# Mutating a minibinder against an IrrE N-terminal-like domain-containing protein

The target is an IrrE N-terminal-like domain-containing protein from Lactobacillaceae.

Target sequence: MLFDTLSEALADIDSLQNYNLDQLIKHYGISFQYSSSLPNRVYGFSLPYTNTMFINSNTEYPERIKAHELIHCLVDDSANPLIESTYVSNTKIEGRADRGGFYLMIMDYLNLAGIESSQFNILKFCEQYHVPEKYVYTAGLVANQVLDISLDDDDFIAN

Starting binder: MDEGLTEEEREERQFERFERVVTRLAEEFMRFAERNGGITEEGRRRFIRRLMEEIYEEMRRAD

Backbone model:
């Protein structure tokens, strides 16, 4: 754990003006590895107490998982490993990591696309970043909070 | 011993073995860091190597 709160961690990242996950991992001194020895249903896991995170080598589109585990390393002080898999149910700790992870991905998207917040489209973001359907609403809530945009139900339904 | 298990059951048991290994080693890392007032970069690398070795061996065991 490097920060007491998600807000503090995100403010520090904002001061760097860099949302590239690999550069952030290096900047904060986090140990990161891919592993081919993990069970197929495990997408990744973190040991926040030791600032260590892993992603399964077979994880498709690993950016969401990488952002999620990075947030765990920054703000969680769990003695237990935090495992992202098909078996793990959502908790408040996991919800915080999802929100922080989407913040980083959305900010990275805006920077790479060279677009302003008013041009942000949640469905295009989710398609380009391969966000699973079950997380689209959560990503939209983060976008609304971070980008000061108003989303309605139609923004979550593909046209 | 694993005769008759479905693929889903084998994967669940494999996940349970994985969870036990990583939980045990995470606790061990925490206790070491607490006793020593932290962990050095070299110490972290050794624990990570051990962690990966134990995961590899545990995942190779027959169900």
């Amino acid at each position: 754990m490097l920060f007491d709160t998600l807000s503090e961690a995100l403010a520090d990242i904002d001061s760097l003006q860099n949302y590239n996950l690999d550069q952030l991992i290096k900047h904060y001194g986090i140990s990161f590895q891919y592993s081919s020895s993990l069970p197929n249903r495990v997408y990744g896991f973190s040991l926040p107490y030791t600032n260590t995170m892993f992603i399964n080598s077979n994880t498709e589109y690993p950016e969401r998982i990488k952002a999620h585990e990075l947030i765990h390393c920054l703000v969680d002080d769990s003695a237990n490993p935090l495992i992202e898999s098909t078996y793990v149910s959502n908790t408040k700790i996991e919800g915080r990591a999802d929100r922080g992870g989407f913040y980083l991905m959305i900010m990275d998207y805006l920077n790479l696309a060279g677009i302003e917040s008013s041009q942000f489209n949640i469905l295009k973001f989710c398609e380009q970043y391969h966000v699973p359907e079950k997380y689209v609403y959560t990503a939209g809530l983060v976008a609304n909070q971070v980008l000061d945009i108003s989303l309605d139900d139609d923004d979550f339904i593909a046209n | 011993m694993d005769e008759g298990l479905t693929e889903e059951e084998r994967e669940e048991r494999q996940f349970e073995r994985f969870e036990r290994v990583v939980t045990r080693l995470a606790e061990e890392f925490m206790r070491f860091a607490e006793r020593n007032g932290g962990i050095t970069e070299e110490g972290r690398r050794r624990f990570i190597r051990r962690l990966m070795e134990e995961i590899y061996e545990e995942m190779r065991r027959a169900d």

None of these binders has been made or tested in a lab; all structures and binding outcomes are computed predictions.

1. Could M30->L/M52->L boost the binder's affinity for the target? No, predicted binding stays about level. In the binder's first helix, L30 rests against target Y49 and A79 as methionine does. In its second helix, L52 keeps target F54 but loses S35. Leucine seems an adequate hydrophobic substitute, and the starting binder remains the current lead, the one each new design builds on.

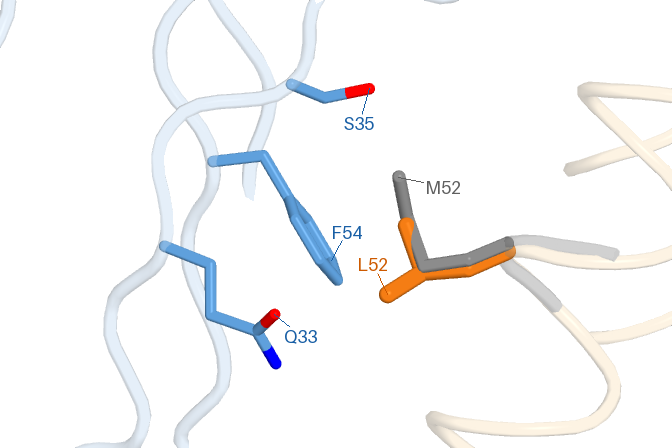
M52->L beside target Q33, S35 and F54, with the old side chain gray, the new one orange and target residues blue. Only one of the repeated predictions is pictured each time, with dashes for its possible hydrogen bonds; the description keeps to bonds found in a majority of the models.

2. If I introduce Y56->K, does binding go down? No, it is predicted to hold steady. Lysine lies against target S37 just as tyrosine does, suggesting that this second-helix position has no need for an aromatic ring.

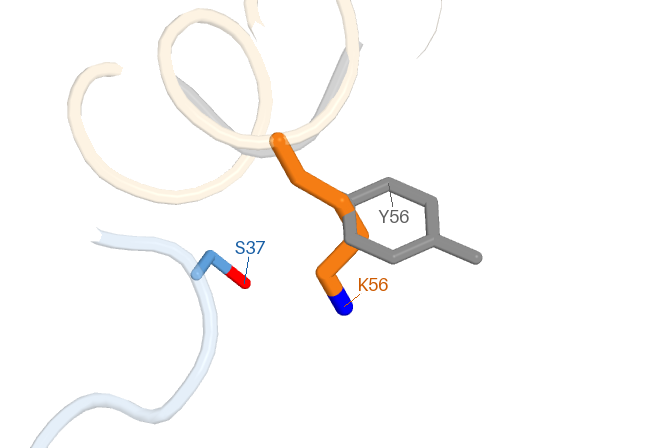
Y56->K beside target S37.

3. Does the Y56->D variant outperform the current lead? No, its predicted performance is on par. Aspartate keeps the contact with target S37 and adds a hydrogen bond to it. That bond may simply replace ones the partners would otherwise make with water.

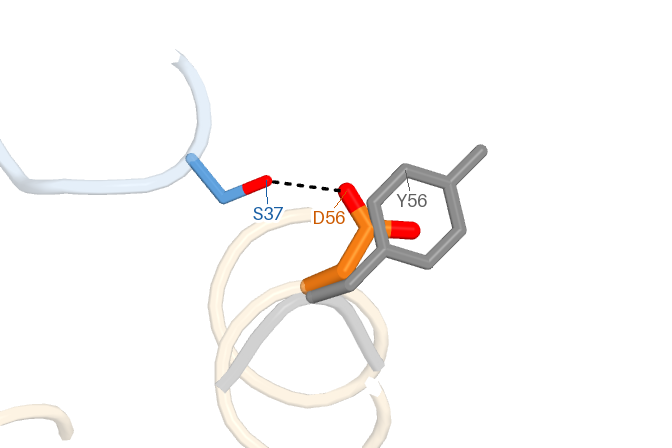
Y56->D beside target S37.

4. Does the E11->A/F18->Y variant bind more tightly than the current lead? No, predicted binding is far weaker. In the lead's first helix, E11 forms a salt bridge with target R41, and F18 nestles among target L38, P39, V42, F45 and I83. Alanine removes a charge, while tyrosine adds a polar hydroxyl. The variant cannot be placed reliably on the target, and the two effects cannot be separated here.

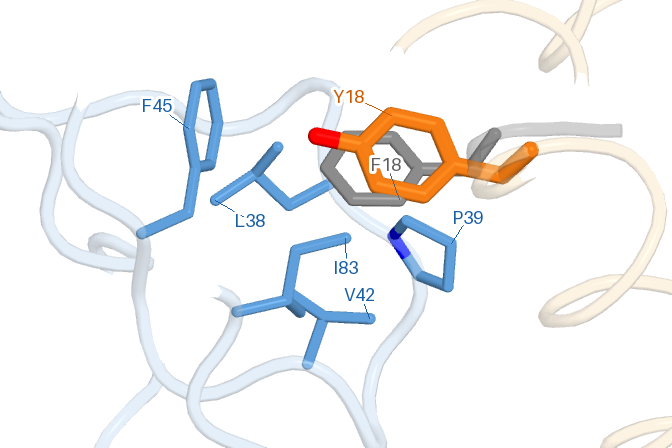
F18->Y among target L38, P39, V42, F45 and I83.

5. What does Q14->K do to complex formation? It is predicted to favor it, and this design becomes the current lead. Like glutamine, the first-helix lysine leans on target P39, while the salt bridge between binder E11 and target R41 disappears. Lysine's long hydrocarbon stem may suit the proline ring, but the contacts offer no clear explanation for the gain.

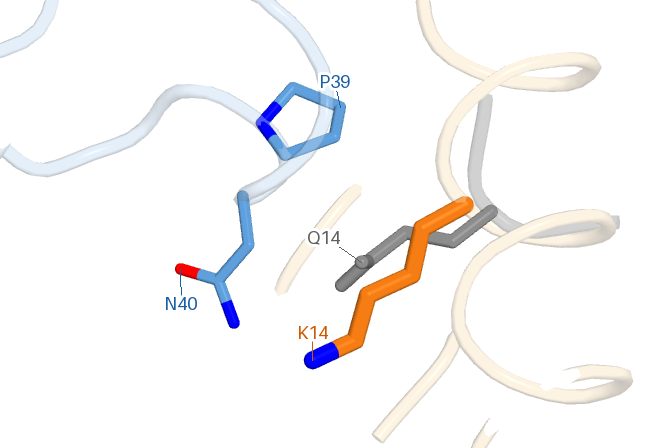
Q14->K beside target P39 and N40.

6. Could F29->L/L51->I strengthen binding? No, it is expected to stay level. Binder L29 keeps the contact with target T50. In the second helix, L51 presses on target F45 and F54, whereas I51 only grazes target L47 and F54. Binder I55 picks up target F45, which may compensate for the looser fit.

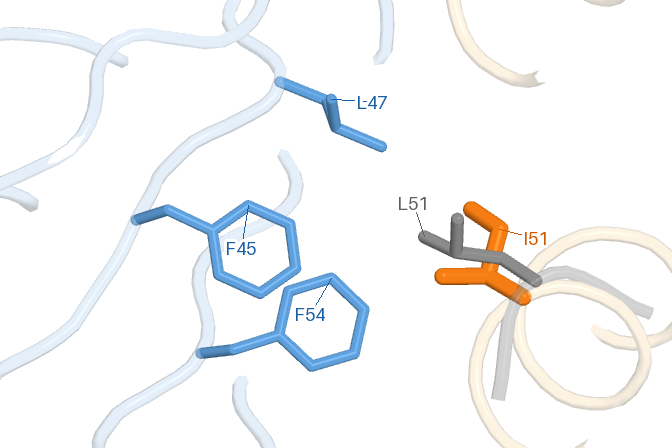
L51->I near target F45, L47 and F54.

7. If I introduce F18->Y alone, does binding go down? Yes, it is predicted to drop. Tyrosine touches the same target residues as phenylalanine, though neighboring binder E19 loses target I83. A plausible cost is the hydroxyl, which would give up water to enter a hydrophobic patch with little to bond to.

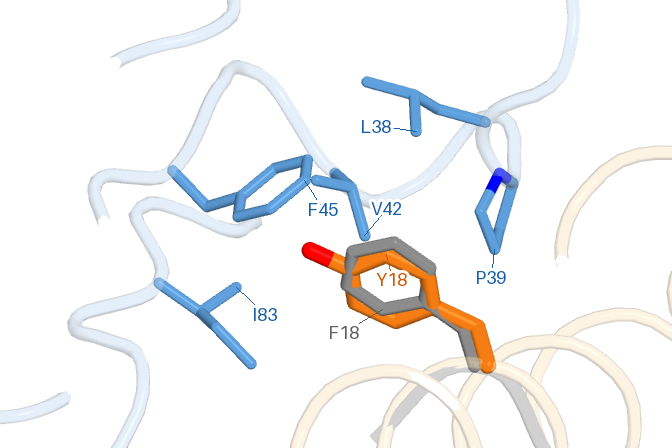
F18->Y with target L38, P39, V42, F45 and I83.

8. Does the F15->Y variant outperform the current lead? No, the two are predicted to be on par. Either ring lies against target V42, I83, S85 and Y87. This site is one helical turn from binder F18, but its more polar surroundings may explain why a hydroxyl is tolerated here.

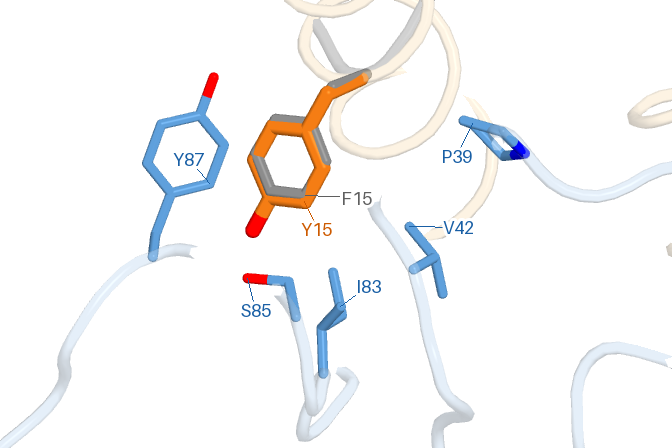
F15->Y among target P39, V42, I83, S85 and Y87.

9. Does the E12->N/L51->I variant bind more tightly than the current lead? No, computed binding is essentially unchanged. In the first helix, N12 keeps glutamate's hydrogen bond to target Y87, settles against that residue and adds a bond to target R41. Binder I51 holds target F54 but lets go of F45, which binder I55 again covers. The rearranged contacts appear to balance out.

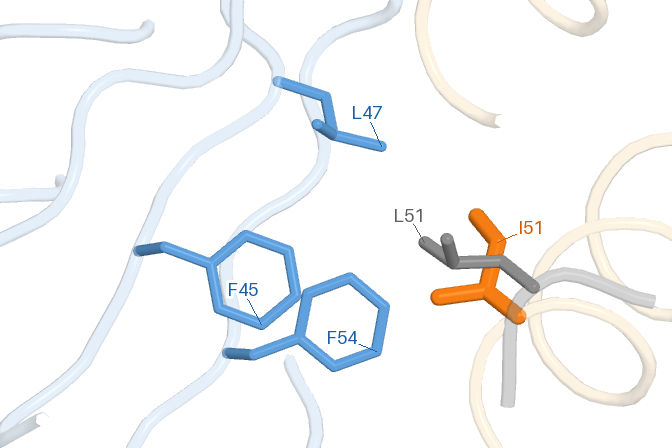
L51->I beside target F45, L47 and F54.

10. How does F18->L/E19->T affect complex formation? It is predicted to disfavor it strongly. Binder L18 still reaches target L38, P39 and V42 but loses F45 and I83, while binder T19 keeps glutamate's contact with I83. Binder A26 also leaves target P81. Leucine may be too small to span the patch, though the threonine could share the blame.

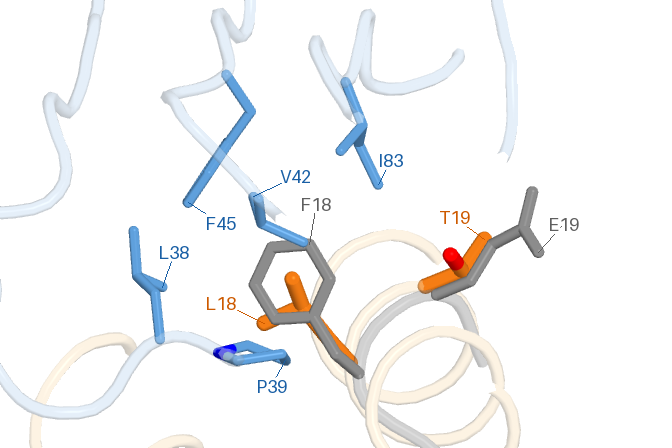
F18->L/E19->T with target L38, P39, V42, F45 and I83.

11. Could Y56->R raise affinity for the target? No, predicted affinity stays level. Arginine settles against target S37, which tyrosine only brushes in the current lead. With aromatic, acidic and basic side chains all faring alike, binder position 56 seems to contribute little.

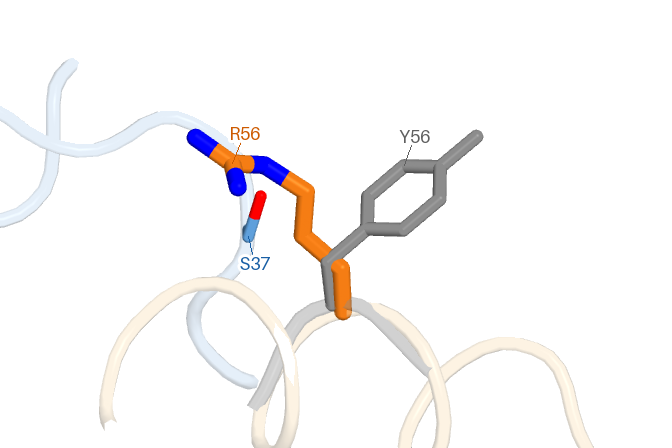
Y56->R beside target S37.

12. If I introduce F18->H/L51->F, does binding go down? Yes, it falls sharply in the prediction, and no trustworthy bound arrangement emerges. In the lead, both binder residues touch target F45, one from each helix. Histidine is more polar than phenylalanine, and phenylalanine is bulkier than leucine, so either mutation could upset this hydrophobic junction.

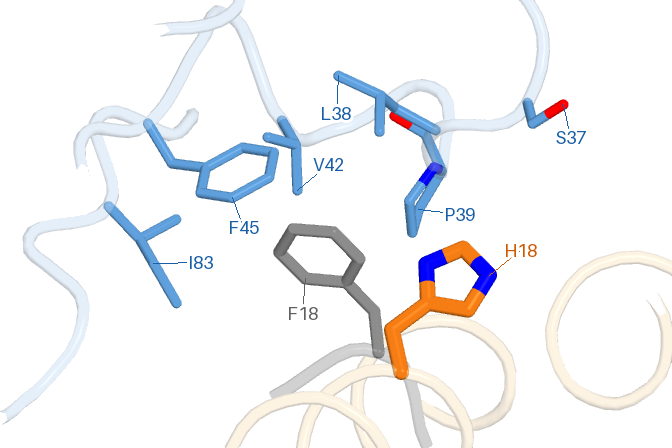
F18->H, laid onto the current lead's pose, near target L38, P39, V42, F45 and I83.

13. Does the F18->M variant outperform the current lead? No, it is predicted to underperform by a wide margin. Methionine reaches the same target residues as phenylalanine. Elsewhere, binder A26 loses target P81, and binder E12 gains contact with target Y87. Hydrophobicity alone seems insufficient at position 18, where a flexible chain probably cannot match the fit of a flat, rigid ring.

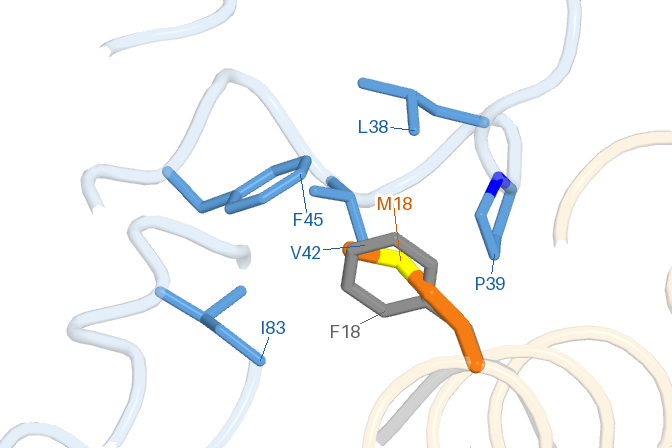
F18->M among target L38, P39, V42, F45 and I83.

14. Does the I48->V/Y56->K variant bind more tightly than the current lead? Yes, it is predicted to, and both mutations join K14 in the new lead. In the second helix, I48 touches target T52 and F54, while the smaller valine touches only F54. Binder K56 skims target S37, as tyrosine does. Y56->K alone is neutral in the starting binder, which hints at a role for valine, but valine is not tried alone and the contacts don't explain the gain.

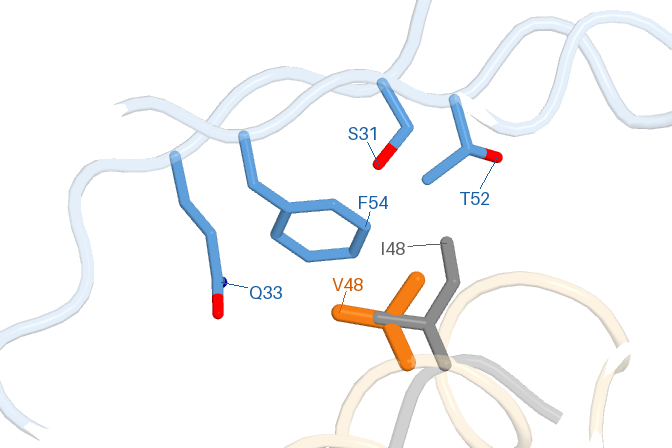
I48->V near target S31, Q33, T52 and F54.

15. What does M30->Q do to complex formation? It is predicted to leave it about the same. Glutamine, similar in length to methionine, keeps the contacts with target Y49 and A79. Leucine does too, so this spot seems to accept both polar and nonpolar side chains.

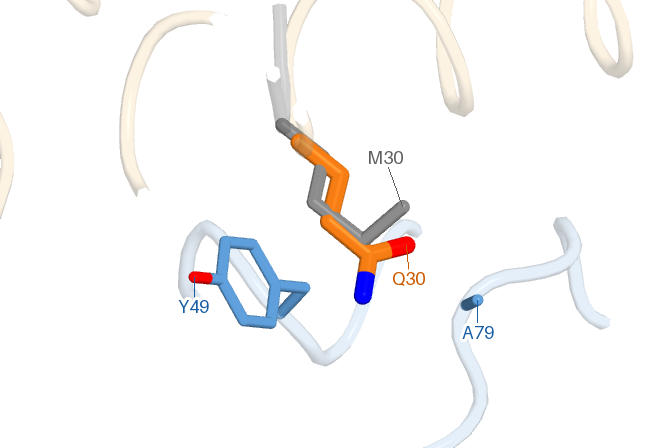
M30->Q beside target Y49 and A79.

16. Could E12->Q/T23->I boost binding? No, it is expected to reduce it. In the current lead, binder E12 forms a salt bridge with target R41; neutral glutamine loses this but still hydrogen-bonds to target Y87. Binder I23 sits more closely on target P81 than threonine does, while binder E11 loses its hydrogen bonds to target N40. The polar losses may outweigh the added packing, though neither mutation is isolated.

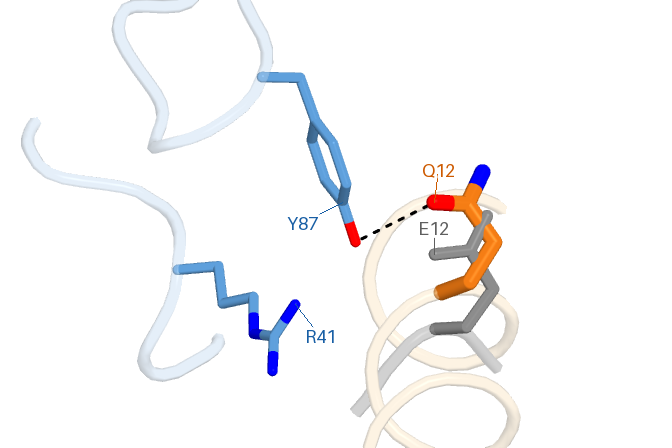
E12->Q beside target R41 and Y87.

17. If I introduce E34->Q/L51->N, does binding go down? Yes, predicted binding drops steeply. Binder E34 only grazes target Y49, whereas binder L51 lies against target F45 and F54, and neither replacement keeps a lasting contact. The likelier culprit is asparagine, a short polar side chain poorly suited to covering aromatic rings, although the mutations come as a pair.

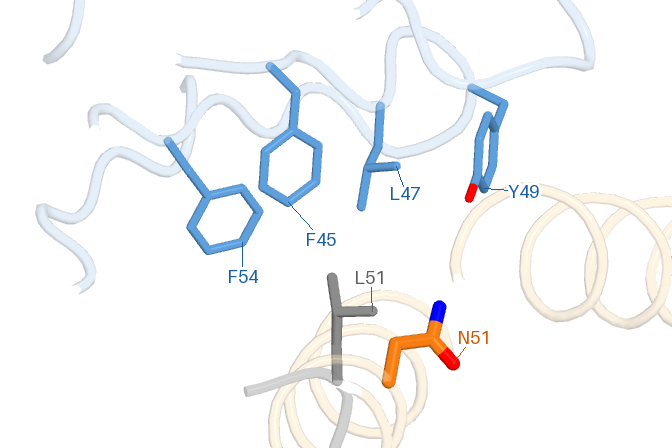
L51->N near target F45, L47, Y49 and F54.

18. Does the F32->E variant outperform the current lead? No, modelled performance is on par. Neither side chain at this first-helix position makes sustained contact with the target, which probably explains why such a drastic swap is tolerated. Other contacts shuffle, with binder T23 taking over from A26 against target P81.

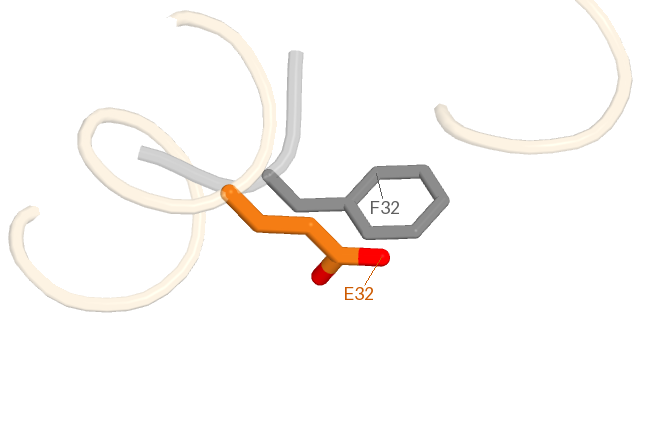
F32->E, with no target residue close enough to draw.

19. Does the A26->L/E34->K variant bind more tightly than the current lead? Yes, predicted binding is tighter, and both first-helix mutations are kept. Binder L26 extends alanine's contact with target P81 to N80, while binder K34, like glutamate, only brushes target Y49. Binder I39 and F47 also gain contacts with target Y49 and T50, respectively. Leucine may fill spare room against the target loop, but the charge reversal could contribute too.

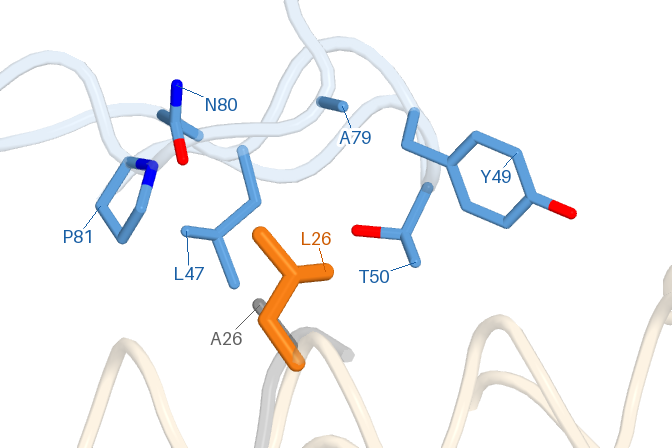
A26->L near target L47, Y49, T50, A79, N80 and P81.

The best design overall is design 19, which carries Q14->K/A26->L/E34->K/I48->V/Y56->K and is predicted to bind far better than the starting binder, with a confidently modelled interface.

Final binder: MDEGLTEEEREERKFERFERVVTRLLEEFMRFAKRNGGITEEGRRRFVRRLMEEIKEEMRRAD

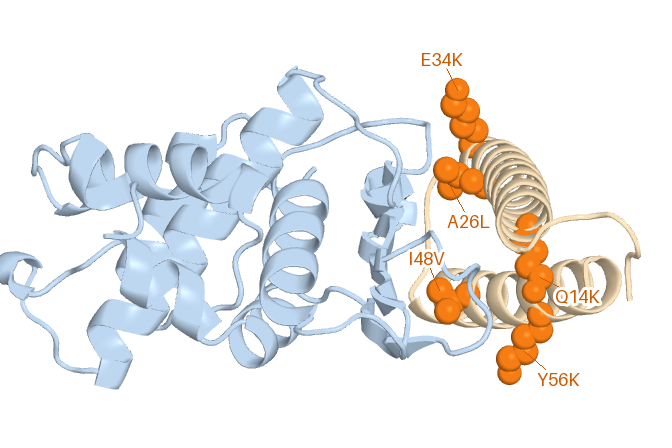
The final complex, with the target pale blue, the binder pale orange and side chains that differ from the start as orange spheres.

So what does this target want from a binder? The predictions favor a well-fitted hydrophobic center. Binder position 18 does best with phenylalanine against target P39, V42, F45 and I83: tyrosine and methionine each do worse, as do paired designs carrying leucine or histidine. Binder position 51 appears to need an aliphatic side chain, leucine or isoleucine, near target F45 and F54. Paired designs with asparagine or phenylalanine there fare far worse.

Around that center, the predictions favor binder K14 against target P39, binder L26 against target N80 and P81 (together with binder K34), and binder V48 against target T52 and F54 (together with binder K56). Binder positions 15, 30, 32 and 56 tolerate the substitutions tried. Polar contacts from binder E11 and E12 toward target N40 and R41 may be worth preserving, but an extra hydrogen bond does not reliably improve predicted binding. Above all, the predictions argue against adding polarity to the hydrophobic center or giving up the ring at binder position 18.